User: The target is the nickel metallochaperone HypA from a Rhodospirillaceae bacterium: MHEVSLCESILKILEKKAQEDGFSQVVKVQLTVGEYSGACQESMAFCFPMVAKGTLAEGAELEFQSVEGTDLRVSKLEVG
The starting binder is a nanobody: EVQLQASGGGFVQPGGSLRLSCAASGYTSSILVIGWFRQAPGKEREFVSAISSSSGSYTYYADSVKGRFTISRDNSKNTVYLQMNSLRAEDTATYYCAPLSSAGAFYRASSYKYWGQGTQVTVSS

Predicted structure:
């Protein structure tokens, strides 16, 4: 599992949600992260800010909720 | 809470090298990233480099220092180092290290709440 691909997938989810729900800025994202998903807090703390530059999620805070398995989901979102 | 103290600055000629140290004065278990910034007189703090706090496996460099500076961590001493090679006059600044405890943007000074004293680096012929 590659952190860049995970971050890009998260961003695509946020863009789709923004289009559906009509918001233009994301302030915080809560991710449900499976222990076998390949994501970890340190790697995401470096990768997501770089992927999010120039997007609706620039500067957004990530919050992690760990679970078993391979899931990676956006479970809560704060918008601005 | 935790303050990080930068040390190791000094005078150096252009092309020279210095190694800065960043040591914690307290508990560091909640820190995700340690970032290095610098500030020249009359300027805002500028991002230099960052490293993942516990593992040291992830590093990032500002374009202006990439290839010349190397950030590293000594896990046994809980100390982060910034090796600065091929120094130039424009590297002259007060250098700070600071802790980041959330997954905010590590390259922005505004993401960091706690700043210690800096260490002066002067590059002059």
């Amino acid at each position: 599992m590659h952190e860049v691909s995970l971050c890009e997938s998260i961003l695509k989810i946020l863009e789709k949600k923004a289009q559906e729900d009509g918001f233009s800025q994301v302030v915080k994202v809560q991710l449900t992260v499976g222990e076998y998903s390949g994501a970890c807090q340190e790697s995401m703390a470096f990768c997501f800010p770089m992927v999010a530059k120039g997007t609706l999620a620039e500067g957004a805070e990530l919050e992690f909720q760990s679970v078993e398995g391979t899931d990676l989901r956006v479970s809560k979102l704060e918008v601005g | 809470e935790v303050q990080l103290q930068a040390s190791g600055g000094g005078f150096v000629q252009p092309g020279g090298s210095l190694r800065l140290s960043c040591a914690a004065s307290g508990y560091t278990s909640s820190i995700l990233v340690i970032g290095w910034f610098r500030q020249a007189p009359g300027k805002e703090r500028e991002f230099v480099s960052a490293i993942s706090s516990s593992s040291g496996s992830y590093t990032y460099y500002a374009d202006s220092v990439k290839g010349r500076f190397t950030i590293s961590r000594d896990n046994s001493k809980n100390t982060v180092y910034l090796q600065m090679n091929s120094l130039r006059a424009e590297d002259t600044a007060t250098y700070y290290c600071a802790p980041l405890s959330s997954a905010g943007a590590f390259y922005r000074a505004s993401s960091y709440k706690y700043w210690g004293q800096g260490t002066q680096v002067t590059v002059s012929s």
Where do they meet?

Advisor: Mostly along a target helix. Binder Val33, Ala50, Tyr58, Tyr60 and Phe106 surround target Phe46, while CDR2 serines meet target Glu42. CDR3 also reaches target Pro49, Met50, Glu58 and Leu62. Numbering is sequential along each chain, with no antibody scheme.

All structures and outcomes here are computed predictions, with no binding measurements behind them. Each variant is compared with the template, the best design so far.

User: What does Gly56 to Ser do in CDR2?

Advisor: It is expected to hurt. Binder Gly56 has no stable contact with the target, yet with serine the complex cannot be placed reliably. The contacts do not explain why, and the template keeps glycine.

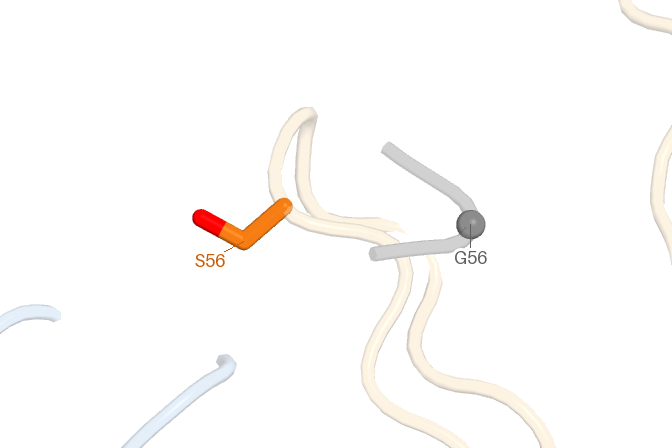
Gly56 to Ser overlaid on the template's pose, with the old residue gray and the new orange; target residues, blue in close-ups, are too distant to appear. Throughout, dashed lines are the polar contacts of just the one model drawn; a bond that most other predictions lack is treated as absent in the text.

User: And Ser52 to Tyr?

Advisor: This variant comes out behind in the prediction. Ser52 in CDR2 rests against target Glu42, and with tyrosine no dependable binding mode emerges. A large ring probably lacks room so close to the helix.

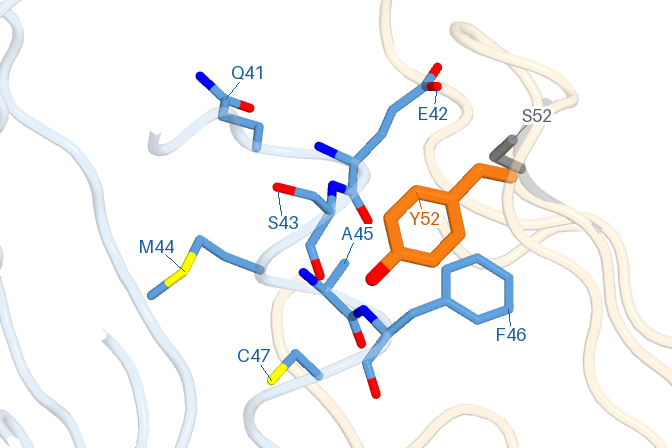
Ser52 to Tyr overlaid on the template's pose, beside target Gln41 through Cys47.

User: What about Ser102 to Thr with Phe106 to Trp, in CDR3?

Advisor: The pair is predicted to be beneficial, and both edits enter the template. Thr102 settles against target Glu61, which serine only grazes. Trp106 retains the contacts with target Phe46 and Pro49, adds Met50, and hydrogen bonds to the Phe46 backbone. The indole has an NH donor that phenylalanine lacks, a plausible advantage, though this variant cannot separate the edits.

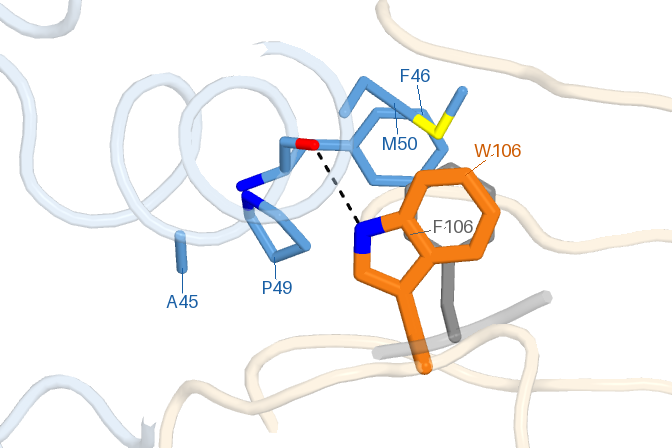
Phe106 to Trp with target Ala45, Phe46, Pro49 and Met50.

User: How does Trp106 to Gln fare?

Advisor: It is predicted to be strongly deleterious. The ring lying on target Phe46, Pro49 and Met50 is gone, and the binder's placement becomes uncertain. Glutamine can also donate a hydrogen bond, so a donor without the aromatic surface seems insufficient.

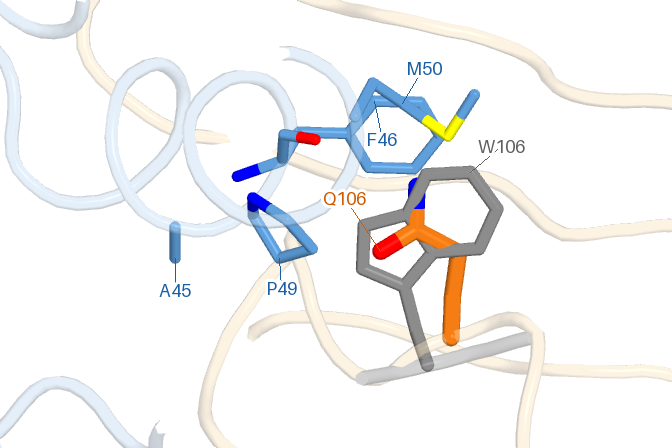
Trp106 to Gln overlaid on the template's pose, near target Phe46, Pro49 and Met50.

User: Suppose Ser55 to Leu, Gly104 to Leu and Ala105 to Asn come together?

Advisor: Together they are expected to hurt. In the template, Ser55 hydrogen bonds to target Glu42, while the small CDR3 residues Gly104 and Ala105 skim the surface around target Pro49. The variant has no trustworthy pose. Losing the hydroxyl or crowding the loop could be responsible, but no edit can be singled out.

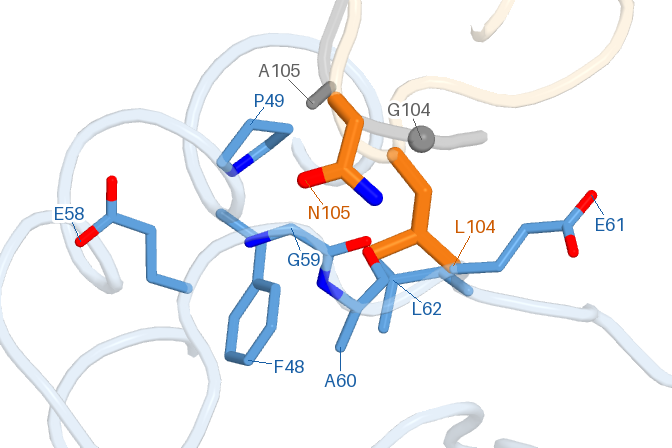
Gly104 to Leu and Ala105 to Asn overlaid on the template's pose, near target Pro49 and Glu58 through Leu62.

User: What happens with Ser101 to Thr?

Advisor: It comes out ahead in the prediction and is carried forward. Neither residue at this CDR3 position makes a steady target contact, and binder Ala103 loses its contact with target Ala45. The interface offers no explanation, although a branched side chain might steady the loop.

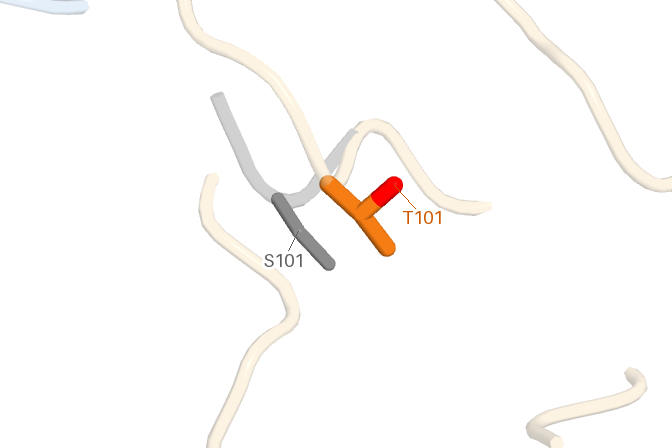
Ser101 to Thr, with no target residue near enough to draw.

User: And Ser53 to Asp in CDR2?

Advisor: That edit is predicted to be deleterious. Either residue only brushes target Glu42, but neighbouring binder Ser54 trades its backbone hydrogen bond to Glu42 for a side-chain one. Placing a carboxylate near that glutamate may also cause repulsion.

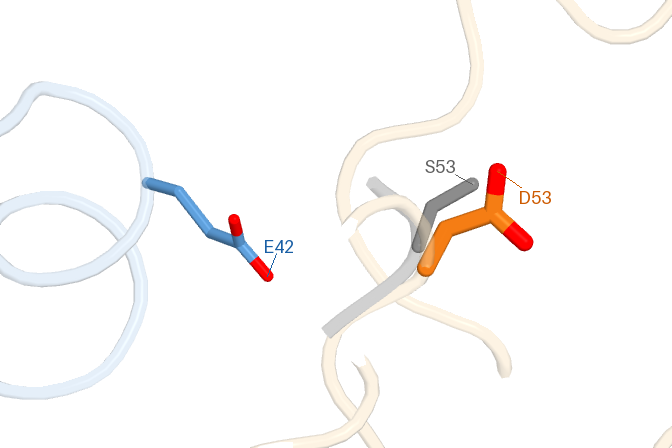
Ser53 to Asp beside target Glu42.

User: What does Tyr58 to Pro do?

Advisor: It is expected to hurt. This CDR2 tyrosine spans target Glu42, Ser43 and Phe46, whereas proline reaches only Phe46. Binder Ala50 also parts from target Phe46, and binder Ser52 loses its hydrogen bond and packing with Glu42. Proline probably both shrinks the contact surface and distorts the nearby backbone.

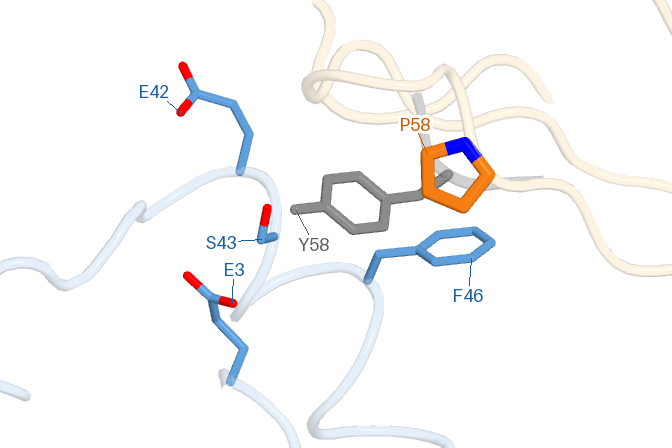
Tyr58 to Pro with target Glu3, Glu42, Ser43 and Phe46.

User: How about Trp106 to Phe with Arg108 to Leu?

Advisor: The variant falls far behind in the prediction. Phe106 still covers target Phe46, Pro49 and Met50 but cannot make the hydrogen bond to the backbone. Leu108 gives up the salt bridge to target Glu58 with nothing in return, and framework Tyr60 loses target Phe46. Hydrophobic bulk appears a poor substitute for these polar links, though each edit's share is unclear.

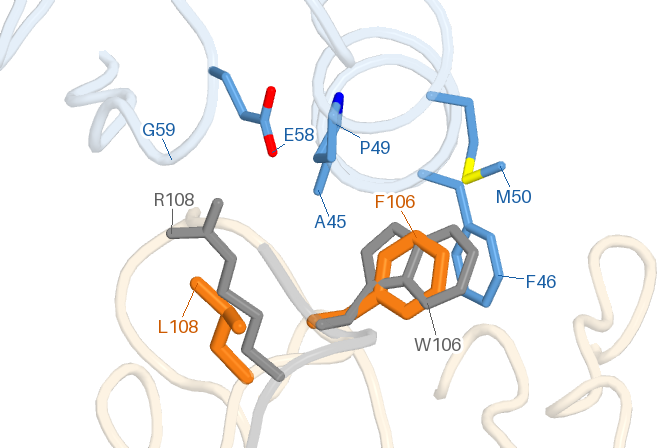
Trp106 to Phe and Arg108 to Leu with target Phe46, Pro49, Met50 and Glu58.

User: What of Ser53 to Phe, Gly104 to Arg and Ser111 to Asn?

Advisor: They are expected to help, and all three join the template. Phe53 makes a backbone hydrogen bond to target Glu42, which serine hardly reaches. Arg104 lies against target Glu61, replacing glycine's glancing contacts, while position 111 stays off the interface. Binder Ala103 regains target Ala45, and binder Thr102 eases away from Glu61. A positive charge should suit this acidic spot, but the credit belongs to the set.

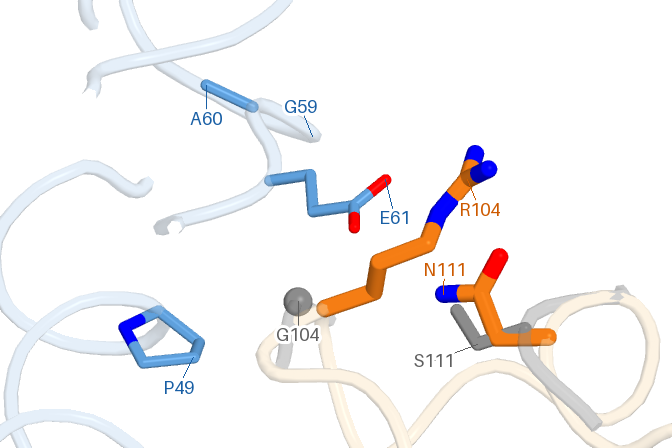
Gly104 to Arg and Ser111 to Asn, with target Pro49, Gly59, Ala60 and Glu61.

User: And Thr102 to Ala, Tyr107 to Phe and Arg108 to Leu?

Advisor: This combination is predicted to be highly deleterious, and no reliable complex forms in the model. In the template, Thr102 lightly touches target Glu61, Tyr107 lies on target Pro49, Met50 and Lys53, and Arg108 pairs with target Glu58. The missing salt bridge is a reasonable suspect, since both variants with Leu108 do badly, but other edits accompany it each time.

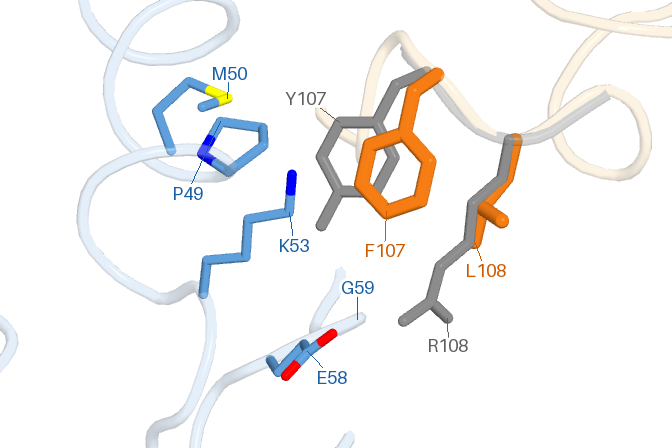
Tyr107 to Phe and Arg108 to Leu overlaid on the template's pose, near target Pro49, Met50, Lys53 and Glu58.

User: What about Ala103 to Pro with Arg108 to Lys?

Advisor: The pair is expected to hurt considerably. Pro103 preserves the main-chain hydrogen bond with target Leu62 and still sits against it, but exchanges target Ala45 for Phe64. Lys108 fails to hold target Glu58, and binder Ser55 loses a hydrogen bond to target Glu42. Arginine's reach and shape may matter beyond its charge, although proline could also be disturbing the loop.

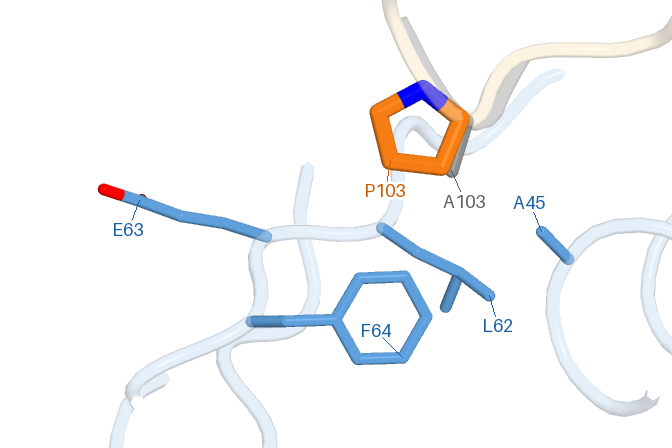
Ala103 to Pro with target Ala45, Leu62, Glu63 and Phe64.

User: What does Gly56 to Ser do on the present template?

Advisor: Here it comes out ahead in the prediction and is kept. Position 56 shifts from grazing target Glu42 to grazing Ser43, and its surroundings rearrange. Binder Ser54 now hydrogen bonds to target Ser43, and CDR1 Leu32 meets target Glu42 and Ala45. Binder Ser52 lets go of Glu42, and Ser54 loses its backbone bond there. The same edit is unfavorable in the starting design, so its effect seems to depend on the rest of the binder.

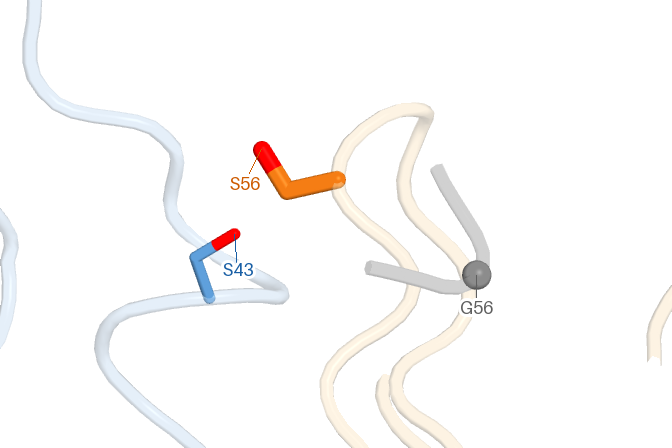
Gly56 to Ser near target Ser43, with the old binder overlaid on the new pose.

User: And Ala50 to Leu?

Advisor: It is predicted to be severely deleterious. Ala50, at the base of CDR2, sits directly against target Phe46, and with leucine the docking becomes uncertain. The small methyl probably leaves room for the target's ring that leucine would take away.

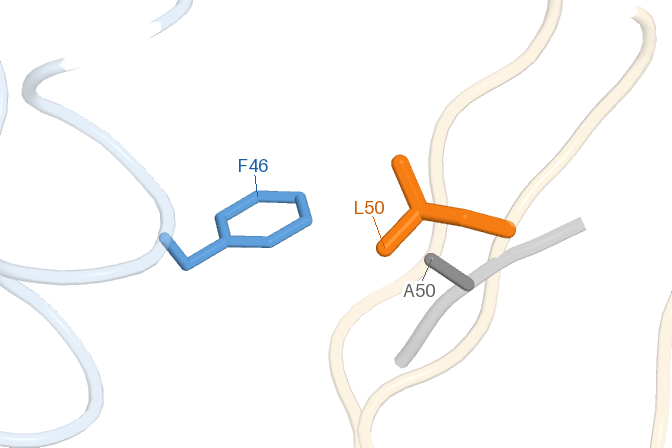
Ala50 to Leu beside target Phe46.

User: How do Ser52 to Trp, Ser56 to Asn and Tyr58 to Gly fare?

Advisor: They come out far behind in the prediction, without a convincing pose. In the template, Ser52 now touches target Phe46 and Ser56 skims Ser43. Tyr58 hydrogen bonds to target Glu3 and covers Ser43, Phe46 and Cys47. Crowding at position 52 and losing the ring at 58 would both fit the earlier single edits, but their effects are not separated here.

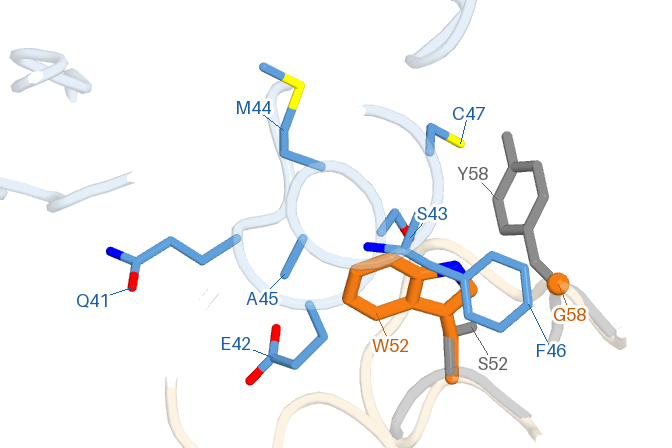
Tyr58 to Gly and Ser52 to Trp overlaid on the template's pose, beside target Gln41 through Cys47.

User: What about Trp106 to Phe alone?

Advisor: It is expected to hurt. Phenylalanine keeps target Phe46 and Met50 and even adds Pro49, but the hydrogen bond to the Phe46 backbone disappears. This isolates a predicted preference for tryptophan, probably owing to its indole NH.

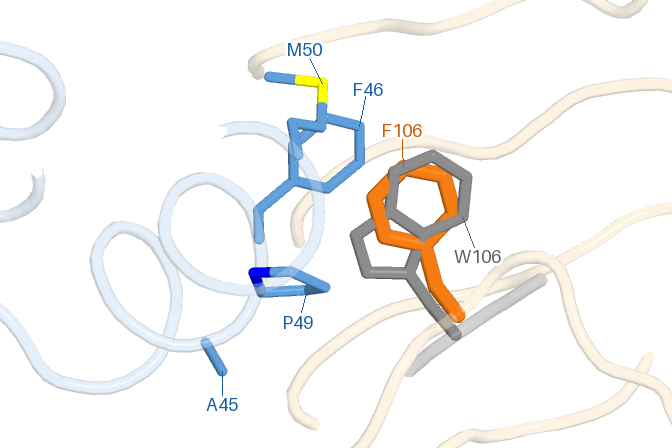
Trp106 to Phe with target Ala45, Phe46, Pro49 and Met50.

User: And Ser52 to Gly with Ser54 to Ala?

Advisor: The prediction puts this variant far behind. Gly52 scarcely reaches target Phe46, and Ala54 loses the hydrogen bond to target Ser43, merely brushing Glu42. Binder Leu32 also leaves target Ala45. Lost contacts and a more flexible CDR2 may both contribute.

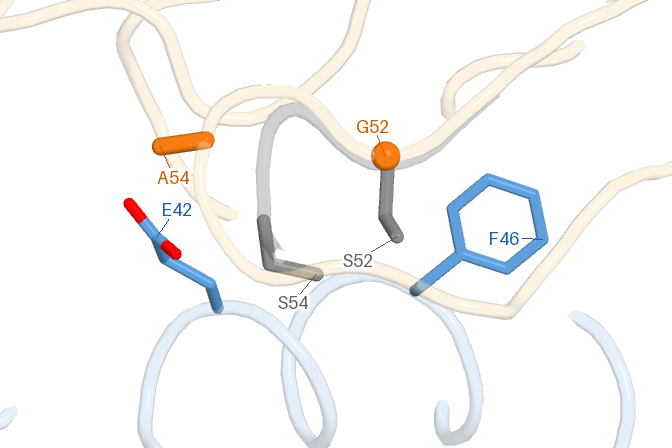
Ser54 to Ala and Ser52 to Gly near target Glu42 and Phe46, with the old binder overlaid on the new pose.

User: Which design is best overall?

Advisor: The template carrying Ser53 to Phe, Gly56 to Ser, Ser101 to Thr, Ser102 to Thr, Gly104 to Arg, Phe106 to Trp and Ser111 to Asn. It comes out far ahead of the start in the prediction, with a confidently modelled interface.

Its sequence is: EVQLQASGGGFVQPGGSLRLSCAASGYTSSILVIGWFRQAPGKEREFVSAISFSSSSYTYYADSVKGRFTISRDNSKNTVYLQMNSLRAEDTATYYCAPLTTARAWYRASNYKYWGQGTQVTVSS

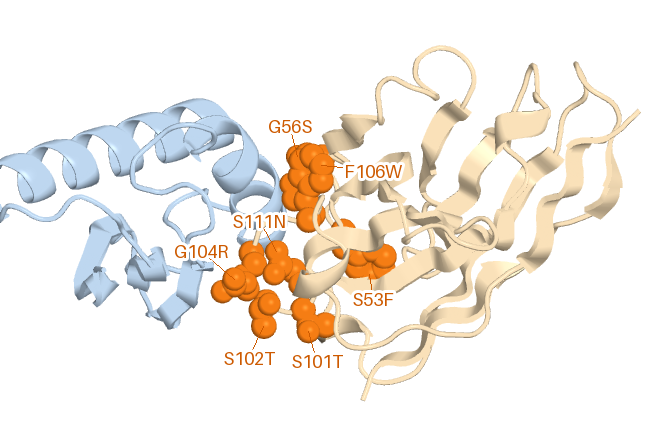
The final complex, with the target pale blue, the binder pale orange and side chains that differ from the start as orange spheres.

User: What does this target want from a binder?

Advisor: The predictions favor a snug pocket around target Phe46, with small binder residues at 50 and 52, Val33 alongside, and aromatic walls from Tyr58, Tyr60 and Trp106. Tryptophan suits position 106, apparently by combining a broad ring with a hydrogen bond donor.

Around that pocket, they favor binder Arg108 and Arg104 in salt bridges with target Glu58 and Glu61 respectively, though neither arginine is tested alone. Binder Ser54 offers a hydroxyl to target Ser43, Ala103 pairs its backbone with target Leu62, and Leu32 and Tyr107 add packing at the edges.

They argue against bulk at 50 or 52, removing the rings at 58 or 106, and aspartate at 53. On the evidence of combined edits, they also disfavor replacing Arg108 or trimming Ser52 and Ser54 together.